Questions and answers on a minibinder for a polyketide cyclase-like protein

The binder covers a patch of the target where helices, strands and loops meet. Much of the patch is greasy, lined with alanine and leucine, but charged residues of both signs sit among them and along the edges. The target is a polyketide cyclase / dehydrase and lipid transport protein from Cyanophyceae, and the sequence shown may be one domain of it. Every structure and every outcome here is computed, not measured, so read each effect on binding as a prediction from a model.

Target sequence: MNAADQAIGLEVATKIAAVVNLFKSHFPDARADLKPWANDPDTRNLVDPDSIDIGFHLPGWSRLFQSRSILVQIRFYEDPLAGSRRVIGIEAAGFTHLGEQWRLSTIENWQFVGKTQPVEEIQEKLKQFCRQIFELFNSPD

Starting binder, the first baseline: MSEELKKLKKKMKKAFKEYKKLNPDSSVSEKDLNVFLKAMDDDNLDDWKEFYDRVFLKELKKAKKKKKKQ

Folding the sequences together gives this model.
């Protein structure tokens, strides 16, 4: 679900803003998009209600990223008794006008899938970004 | 930084101070405010305006209503 729609309360909203800061610390030229999903028939059925979805737009098509934009999906479990969200998986997918070109999934062995993939330096930064999200959401303090 | 972004950051700081006065026991701190201020930029200003309305302004209004019922 769009991050803008998941921002219920100050604690969750602060973590969403922190994710934006983390991504931009690795990739300063990226523009965050808190509403990456359009409300239209073609995408409505693809929206996961148990995820925080943030788009990141590059200035243009990037040879280093092999994409123009990156969709970050943070999958969580919300424990109503604990009142907190636990991150159980993170995906980052690169897009062009032709659609999804590559995907990194922490559930799928932290490996990049796709015929065109980011260069090694970008892949390592994306993996570190995912590790930082796990720490941000799942740290006891 | 645009004047609109400066205005929005000012509004957010003011709303946060008022929220803390109404909710002194809240776990939300000035560090959390600074996270928002750092994330905000001119490239997605409309998204941050909506975020302010949904999160800060709504929570402040809710805190004010709770105080009036007491």
């Amino acid at each position: 679900m769009n991050a803008a729609d998941q921002a219920i309360g100050l604690e969750v909203a602060t973590k969403i803003a922190a994710v934006v800061n983390l991504f931009k610390s690795h990739f300063p030229d990226a523009r965050a998009d808190l509403k990456p999903w359009a409300n239209d028939p073609d995408t409505r059925n693809l929206v996961d209600p148990d995820s925080i979805d943030i788009g990141f737009h590059l200035p243009g098509w990037s040879r280093l990223f092999q994409s123009r934009s990156i969709l970050v999906q943070i999958r969580f479990y919300e424990d109503p008794l604990a009142g907190s969200r636990r991150v159980i998986g993170i995906e980052a997918a690169g897009f062009t006008h032709l659609g999804e070109q590559w995907r990194l999934s922490t559930i799928e062995n932290w490996q990049f899938v796709g015929k065109t993939q980011p260069v090694e330096e970008i892949q390592e930064k994306l993996k570190q970004f995912c590790r930082q999200i796990f720490e941000l959401f799942n740290s006891p303090d | 930084m645009s004047e609109e972004l400066k205005k929005l950051k000012k509004k957010m700081k003011k709303a946060f101070k008022e929220y803390k006065k109404l909710n002194p026991d809240s776990s939300v701190s000035e560090k959390d405010l600074n996270v928002f201020l750092k994330a905000m930029d001119d490239d997605n200003l409309d998204d941050w305006k909506e975020f302010y309305d949904r999160v800060f302004l709504k929570e402040l209004k809710k805190a004010k209503k709770k105080k009036k019922k007491q």

In the starting model, binder helices 2 and 3 do most of the work. Val35, Phe36 and Ala39 on helix 2 lie against the target's Ala17, while Trp48, Phe51, Val55 and Phe56 on helix 3 cover other greasy parts of the patch, including the target's Leu10 and Leu34. Tyr19 on helix 1 and Val28 in a loop also touch Leu10. Around them, binder Asp41 pairs with target Lys24, Glu50 with Lys35, and Arg54 with Asp5. Each variant below changes the best design so far, which is called the baseline.

What happens when two neighbouring stretches of helix 2 change together, in p.Val35Asn/p.Lys38His? The modelled interface deteriorates, and the baseline stays as it was. Val35 touches the target's Thr14, Ala17 and Ala18, and its backbone hydrogen-bonds to Asn21. Asn35 keeps that backbone bond but touches only Ala18, and His38 has a weaker contact with Asn21 than Lys38 had. A polar side chain probably suits this alanine-lined spot less well, though the pair cannot be separated.

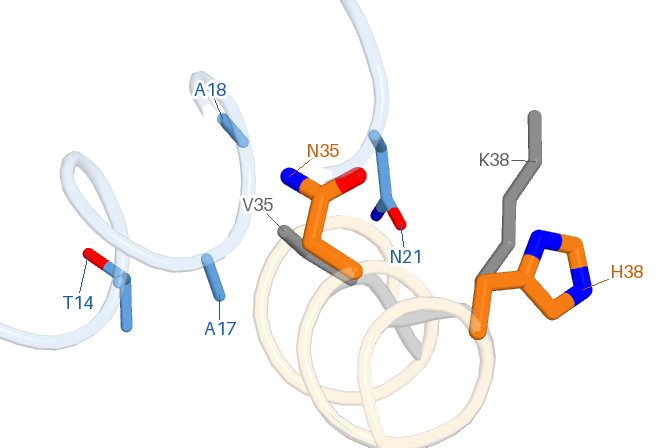
Close-up of p.Val35Asn/p.Lys38His, with the old side chains in gray, the new ones in orange and the target's Thr14, Ala17, Ala18 and Asn21 in blue. In every panel, a dashed line is a polar contact in that particular model; the description keeps to bonds found in a majority of the models.

Phe51 on helix 3 faces a cluster of target alanines. Does p.Phe51Ile help or hurt? Predicted affinity increases, and Ile51 joins the baseline. The contacts do not explain why: Phe51 touches the target's Ala4, Ala7, Ala13, Ile16 and Leu34, whereas Ile51 touches only Ala7. Nearby, binder Val55 gains Gly9, but Glu50 now lies close to the like-charged Asp5.

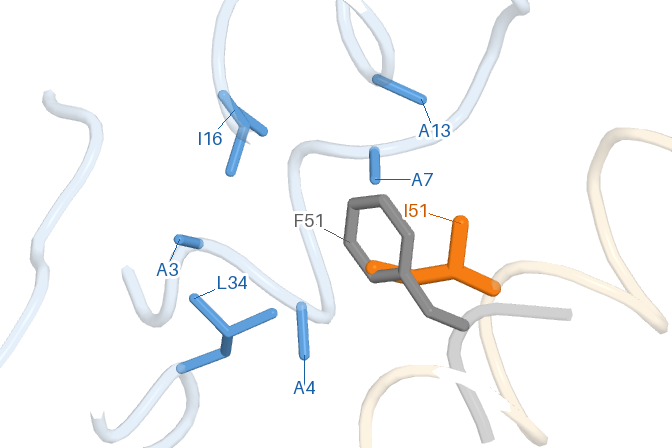
Close-up of p.Phe51Ile with the target's Ala3, Ala4, Ala7, Ala13, Ile16 and Leu34.

In the loop between helices 2 and 3, what does p.Asp43Thr do? It is disfavored by the calculation, so Asp43 stays. Asp43 lies against the target's Arg31; Thr43 touches Ala32 instead, and the neighbouring salt bridge from binder Asp41 to target Lys24 disappears. The likely reason is charge: threonine is neutral, and this edge of the target is basic.

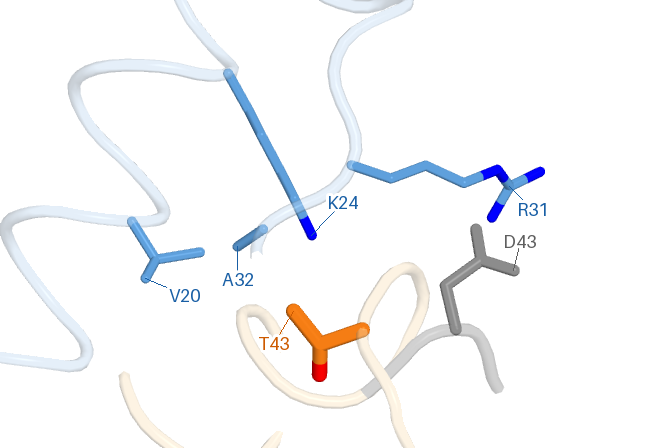
Close-up of p.Asp43Thr with the target's Val20, Lys24, Arg31 and Ala32.

How does the baseline respond to p.Phe36Ile/p.Lys65Glu, one mutation on helix 2 and the other far along helix 3? The modelled interface improves, and both mutations are carried forward. Ile36 touches the same target residues as Phe36 did, namely Ala13, Thr14 and Ala17, and Val35 regains its contact with Thr14. Residue 65 has no steady target contact before or after. The contacts therefore give little explanation, and neither mutation can be credited alone.

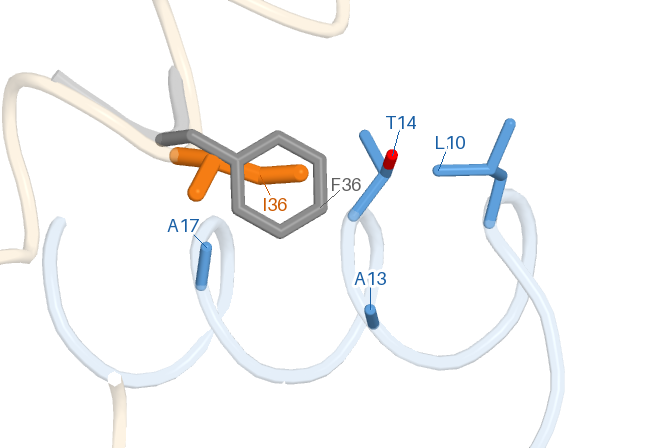
Close-up of p.Phe36Ile with the target's Leu10, Ala13, Thr14 and Ala17.

Trp48 sits near the start of helix 3. What becomes of the interface in p.Lys38His/p.Trp48Leu? Predicted affinity decreases sharply, and the baseline is kept. His38 still touches the target's Asn21, as Lys38 does. Trp48, however, lies against both Ala17 and Leu34, and Leu48 holds neither steadily; binder Glu59 also loses Leu10. Leucine is probably too small to fill the tryptophan's place, although this pair alone does not prove that position 48 is to blame.

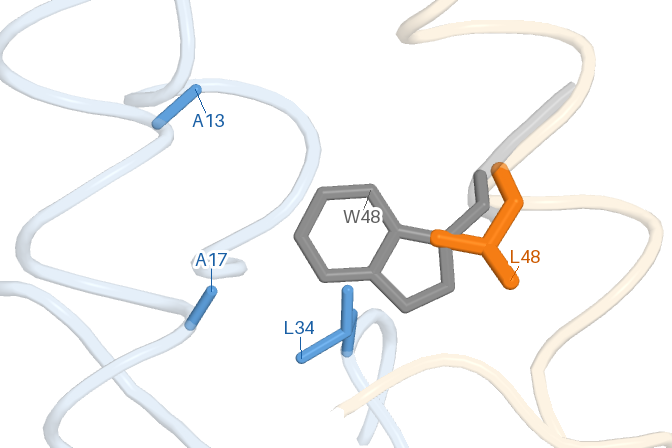
Close-up of p.Trp48Leu with the target's Ala13, Ala17 and Leu34.

Is Val35 better replaced by a slightly larger greasy residue, as in p.Val35Ile? The calculation sees hardly any difference, and valine stays in the baseline. Ile35 keeps every contact, with the target's Thr14, Ala17 and Ala18, along with the backbone hydrogen bond to Asn21. Both side chains are aliphatic and close in size, which probably accounts for the tie.

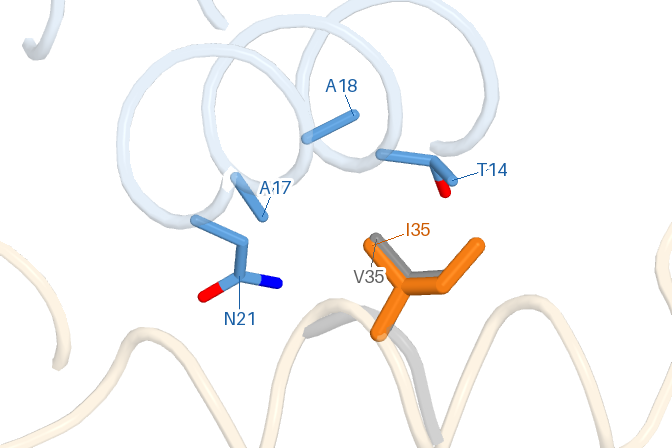
Close-up of p.Val35Ile with the target's Thr14, Ala17, Ala18 and Asn21.

And if position 48 changes by itself, to a small branched residue, in p.Trp48Val? The modelled interface deteriorates badly, so Trp48 remains. Val48, like leucine before it, has no steady contact with the target's Ala17 or Leu34. Binder Tyr19 also lets go of Leu10, and Arg54 loses its salt bridge with Asp5. With no second mutation to share the blame, the inference is firmer that this site needs the tryptophan's large aromatic surface.

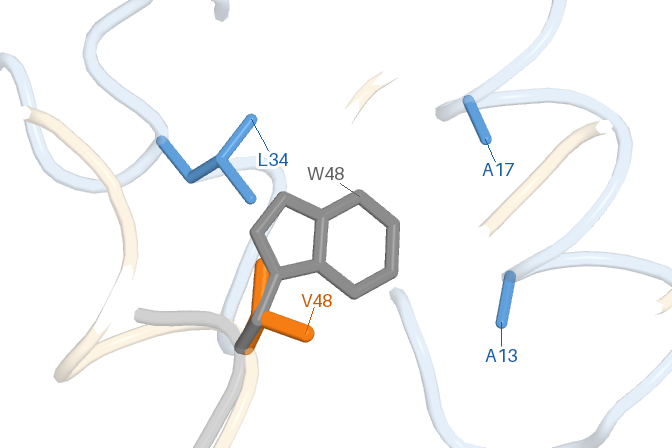
Close-up of p.Trp48Val with the target's Ala13, Ala17 and Leu34.

What do two larger side chains do, one on each main helix, in p.Ile36Met/p.Val55Trp? The pair is disfavored by the calculation and is not adopted. Met36 gives up the target's Ala13 for Leu10, keeping Thr14 and Ala17. Trp55 touches the same Ile8, Gly9 and Leu10 as Val55. Meanwhile Val35 loses Thr14 and Glu59 loses Leu10. The added bulk may push neighbours out of place, but the two mutations cannot be told apart.

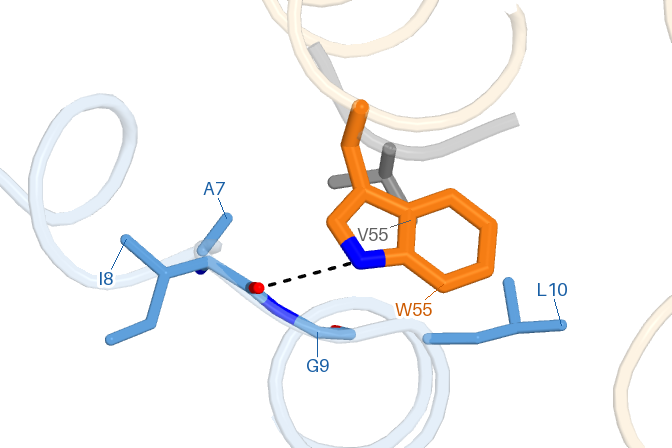
Close-up of p.Val55Trp with the target's Ala7, Ile8, Gly9 and Leu10.

Ala39 is a small residue on helix 2. Can it give way to a long, charged one, p.Ala39Lys? Predicted affinity falls steeply, and alanine is kept. In the baseline, Ala39 nestles against the target's Ala17 and Val20, and its backbone hydrogen-bonds to Asn21. For the lysine variant the model settles on no trustworthy arrangement, so there are no new contacts to compare. Lysine's length and charge are probably a poor match for so close and greasy a spot.

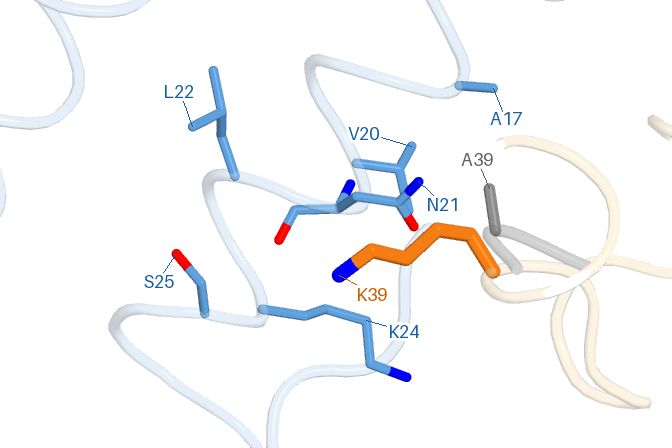
Close-up of p.Ala39Lys, laid onto the earlier design's pose, with the target's Ala17, Val20, Asn21, Leu22, Lys24 and Ser25.

What follows from p.Asn44Tyr/p.Arg54Gln, which puts an aromatic residue in the loop and removes a charge from helix 3? The pair is favored by the calculation, and both mutations enter the baseline. Asn44 has only a faint contact with the target's Ala32, while Tyr44 lies against Ala32, Asp33 and His57. Gln54 loses Arg54's salt bridge with Asp5 and its hydrogen bond to the backbone of Ala4. The tyrosine's broader contact plausibly outweighs that loss, but the two were not tested separately.

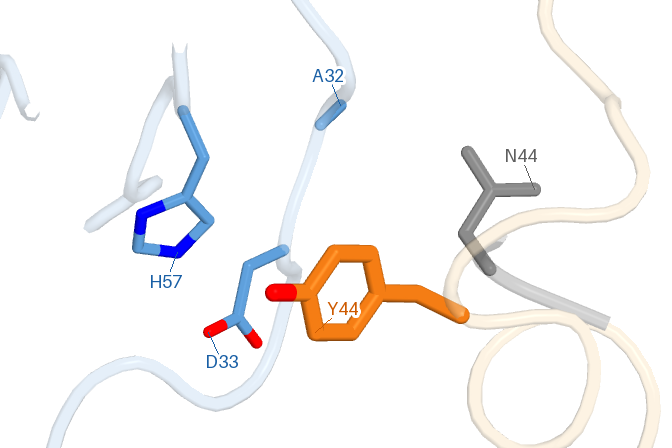
Close-up of p.Asn44Tyr with the target's Ala32, Asp33 and His57.

Two helix 3 residues lie near the target's Leu10. Does p.Phe56Met/p.Glu59Met strengthen that region? Predicted affinity drops by a large margin, and the baseline stands. Met56 only grazes Leu10, where Phe56 sits firmly against it. Met59 keeps Leu10 but loses Gly9, and binder Tyr19 loses Leu10 too. Replacing the aromatic ring with a flexible chain may be part of the cause, though this pair leaves the shares unknown.

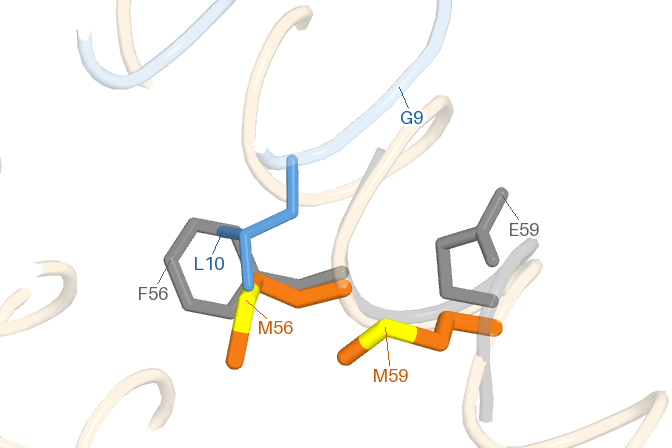
Close-up of p.Phe56Met/p.Glu59Met with the target's Gly9 and Leu10.

Asp32, at helix 2, touches the target's Thr14. Would a large aromatic residue, p.Asp32Tyr, serve better? The modelled interface becomes much worse, and aspartate stays. Tyr32 keeps Thr14 and even adds Glu11, while binder Glu59 loses Gly9. Contact alone does not account for so large a drop; the lost negative charge or the added bulk may matter.

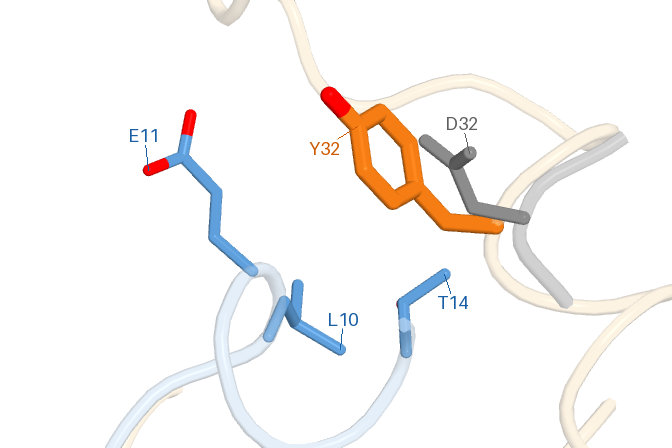
Close-up of p.Asp32Tyr with the target's Leu10, Glu11 and Thr14.

Can a greasy but non-aromatic residue stand in at position 56, as in p.Phe56Leu? It is strongly disfavored by the calculation, so Phe56 is retained. Leu56 still touches the target's Leu10, and Ile51 gains Ala7, but Glu59 loses Gly9. Since greasiness is preserved, the likely shortfall is the size and aromatic face of phenylalanine, which methionine lacks as well.

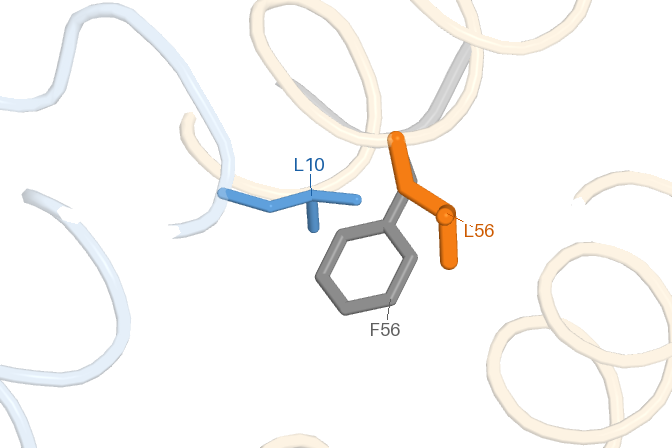
Close-up of p.Phe56Leu with the target's Leu10.

How does the interface take p.Val28Ile/p.Glu59Pro, a mild swap in a loop joined to a proline in helix 3? Predicted affinity decreases, and neither mutation is kept. Ile28 touches the target's Leu10 just as Val28 does. Pro59 has no steady contact, whereas Glu59 touches Gly9 and Leu10. Proline fits poorly inside a helix, so it is the likelier culprit, but the pair does not settle it.

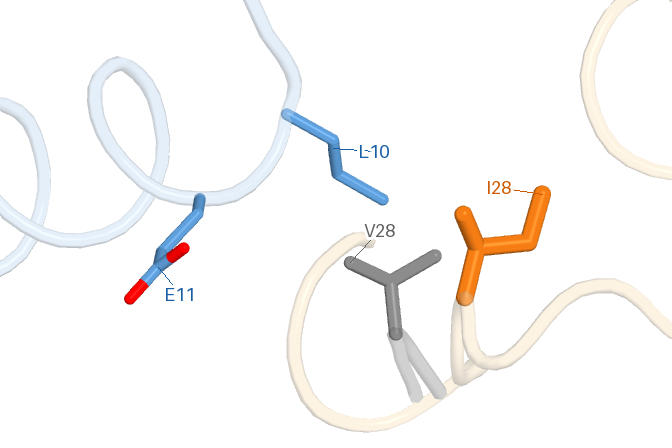
Close-up of p.Val28Ile with the target's Leu10 and Glu11.

If the charge at position 32 is kept and the side chain merely lengthened, in p.Asp32Glu, what changes? Almost nothing: the calculation ranks the variant level with the baseline, which keeps its aspartate. Glu32 touches the target's Thr14 as Asp32 does. The shared negative charge and similar size probably explain the match.

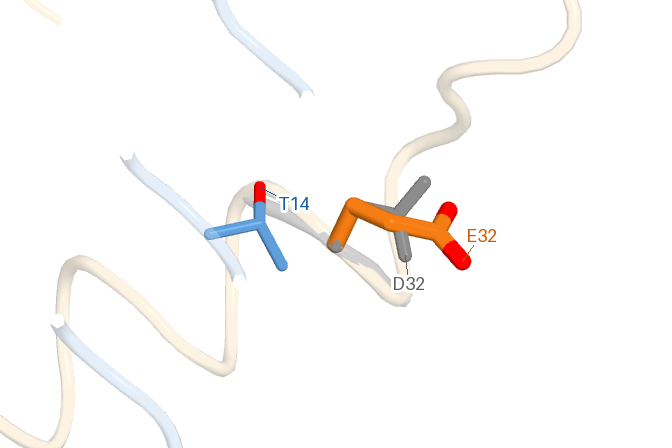
Close-up of p.Asp32Glu with the target's Thr14.

What does p.Ala39Gly/p.Tyr44Ile do, trimming helix 2 and taking the aromatic ring out of the loop? The modelled interface deteriorates severely, and the baseline is unchanged. Gly39 keeps the backbone hydrogen bond to the target's Asn21 but loses Ala17 and Val20. Ile44 keeps Ala32 but loses Asp33 and His57, and Glu59 loses Gly9. Both sites give up contact, which probably contributes, but their shares are unknown.

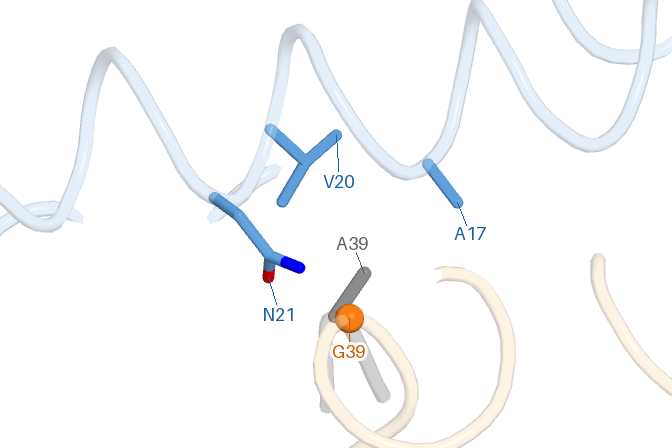
Close-up of p.Ala39Gly with the target's Ala17, Val20 and Asn21.

The overall best design is therefore the baseline that took in p.Asn44Tyr/p.Arg54Gln. It differs from the start by p.Phe36Ile/p.Asn44Tyr/p.Phe51Ile/p.Arg54Gln/p.Lys65Glu, and its predicted affinity is far higher than the starting design's.

Best design: MSEELKKLKKKMKKAFKEYKKLNPDSSVSEKDLNVILKAMDDDYLDDWKEIYDQVFLKELKKAKEKKKKQ

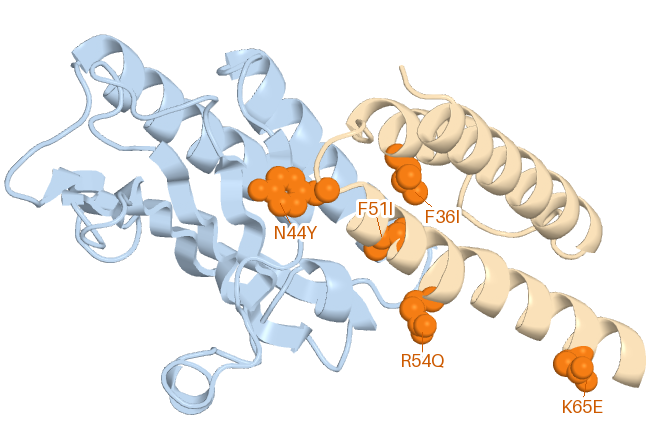
The whole final complex, with the target in pale blue, the binder in pale orange and the side chains that differ from the start as orange spheres.

What does this target want from a binder? The predictions favor large aromatic residues at two helix 3 positions: Trp48 against the target's Ala17 and Leu34, and Phe56 against Leu10. Smaller greasy replacements at either site cost a great deal. Helix 2 needs a closer fit. Position 39 favors alanine; lysine is strongly disfavored, and glycine fared badly in a pair. Position 35 accepts valine or isoleucine equally, while asparagine did worse alongside another mutation. At position 51 isoleucine is preferred to phenylalanine, for reasons the contacts do not show, and isoleucine at 36 arrived with a gain it shares with Glu65.

Charge matters at the edges. Position 32 accepts aspartate or glutamate but not tyrosine, and Asp43 suits the basic edge formed by the target's Arg31 and Lys24. In the loop, tyrosine at 44 looks promising for reaching Ala32, Asp33 and His57, though it was only ever tested in pairs. Glu59 also seems worth keeping, with the same caution. What the predictions advise against is shrinking the aromatic anchors, placing a long charged chain at position 39, or removing the acidic residues at 32 and 43.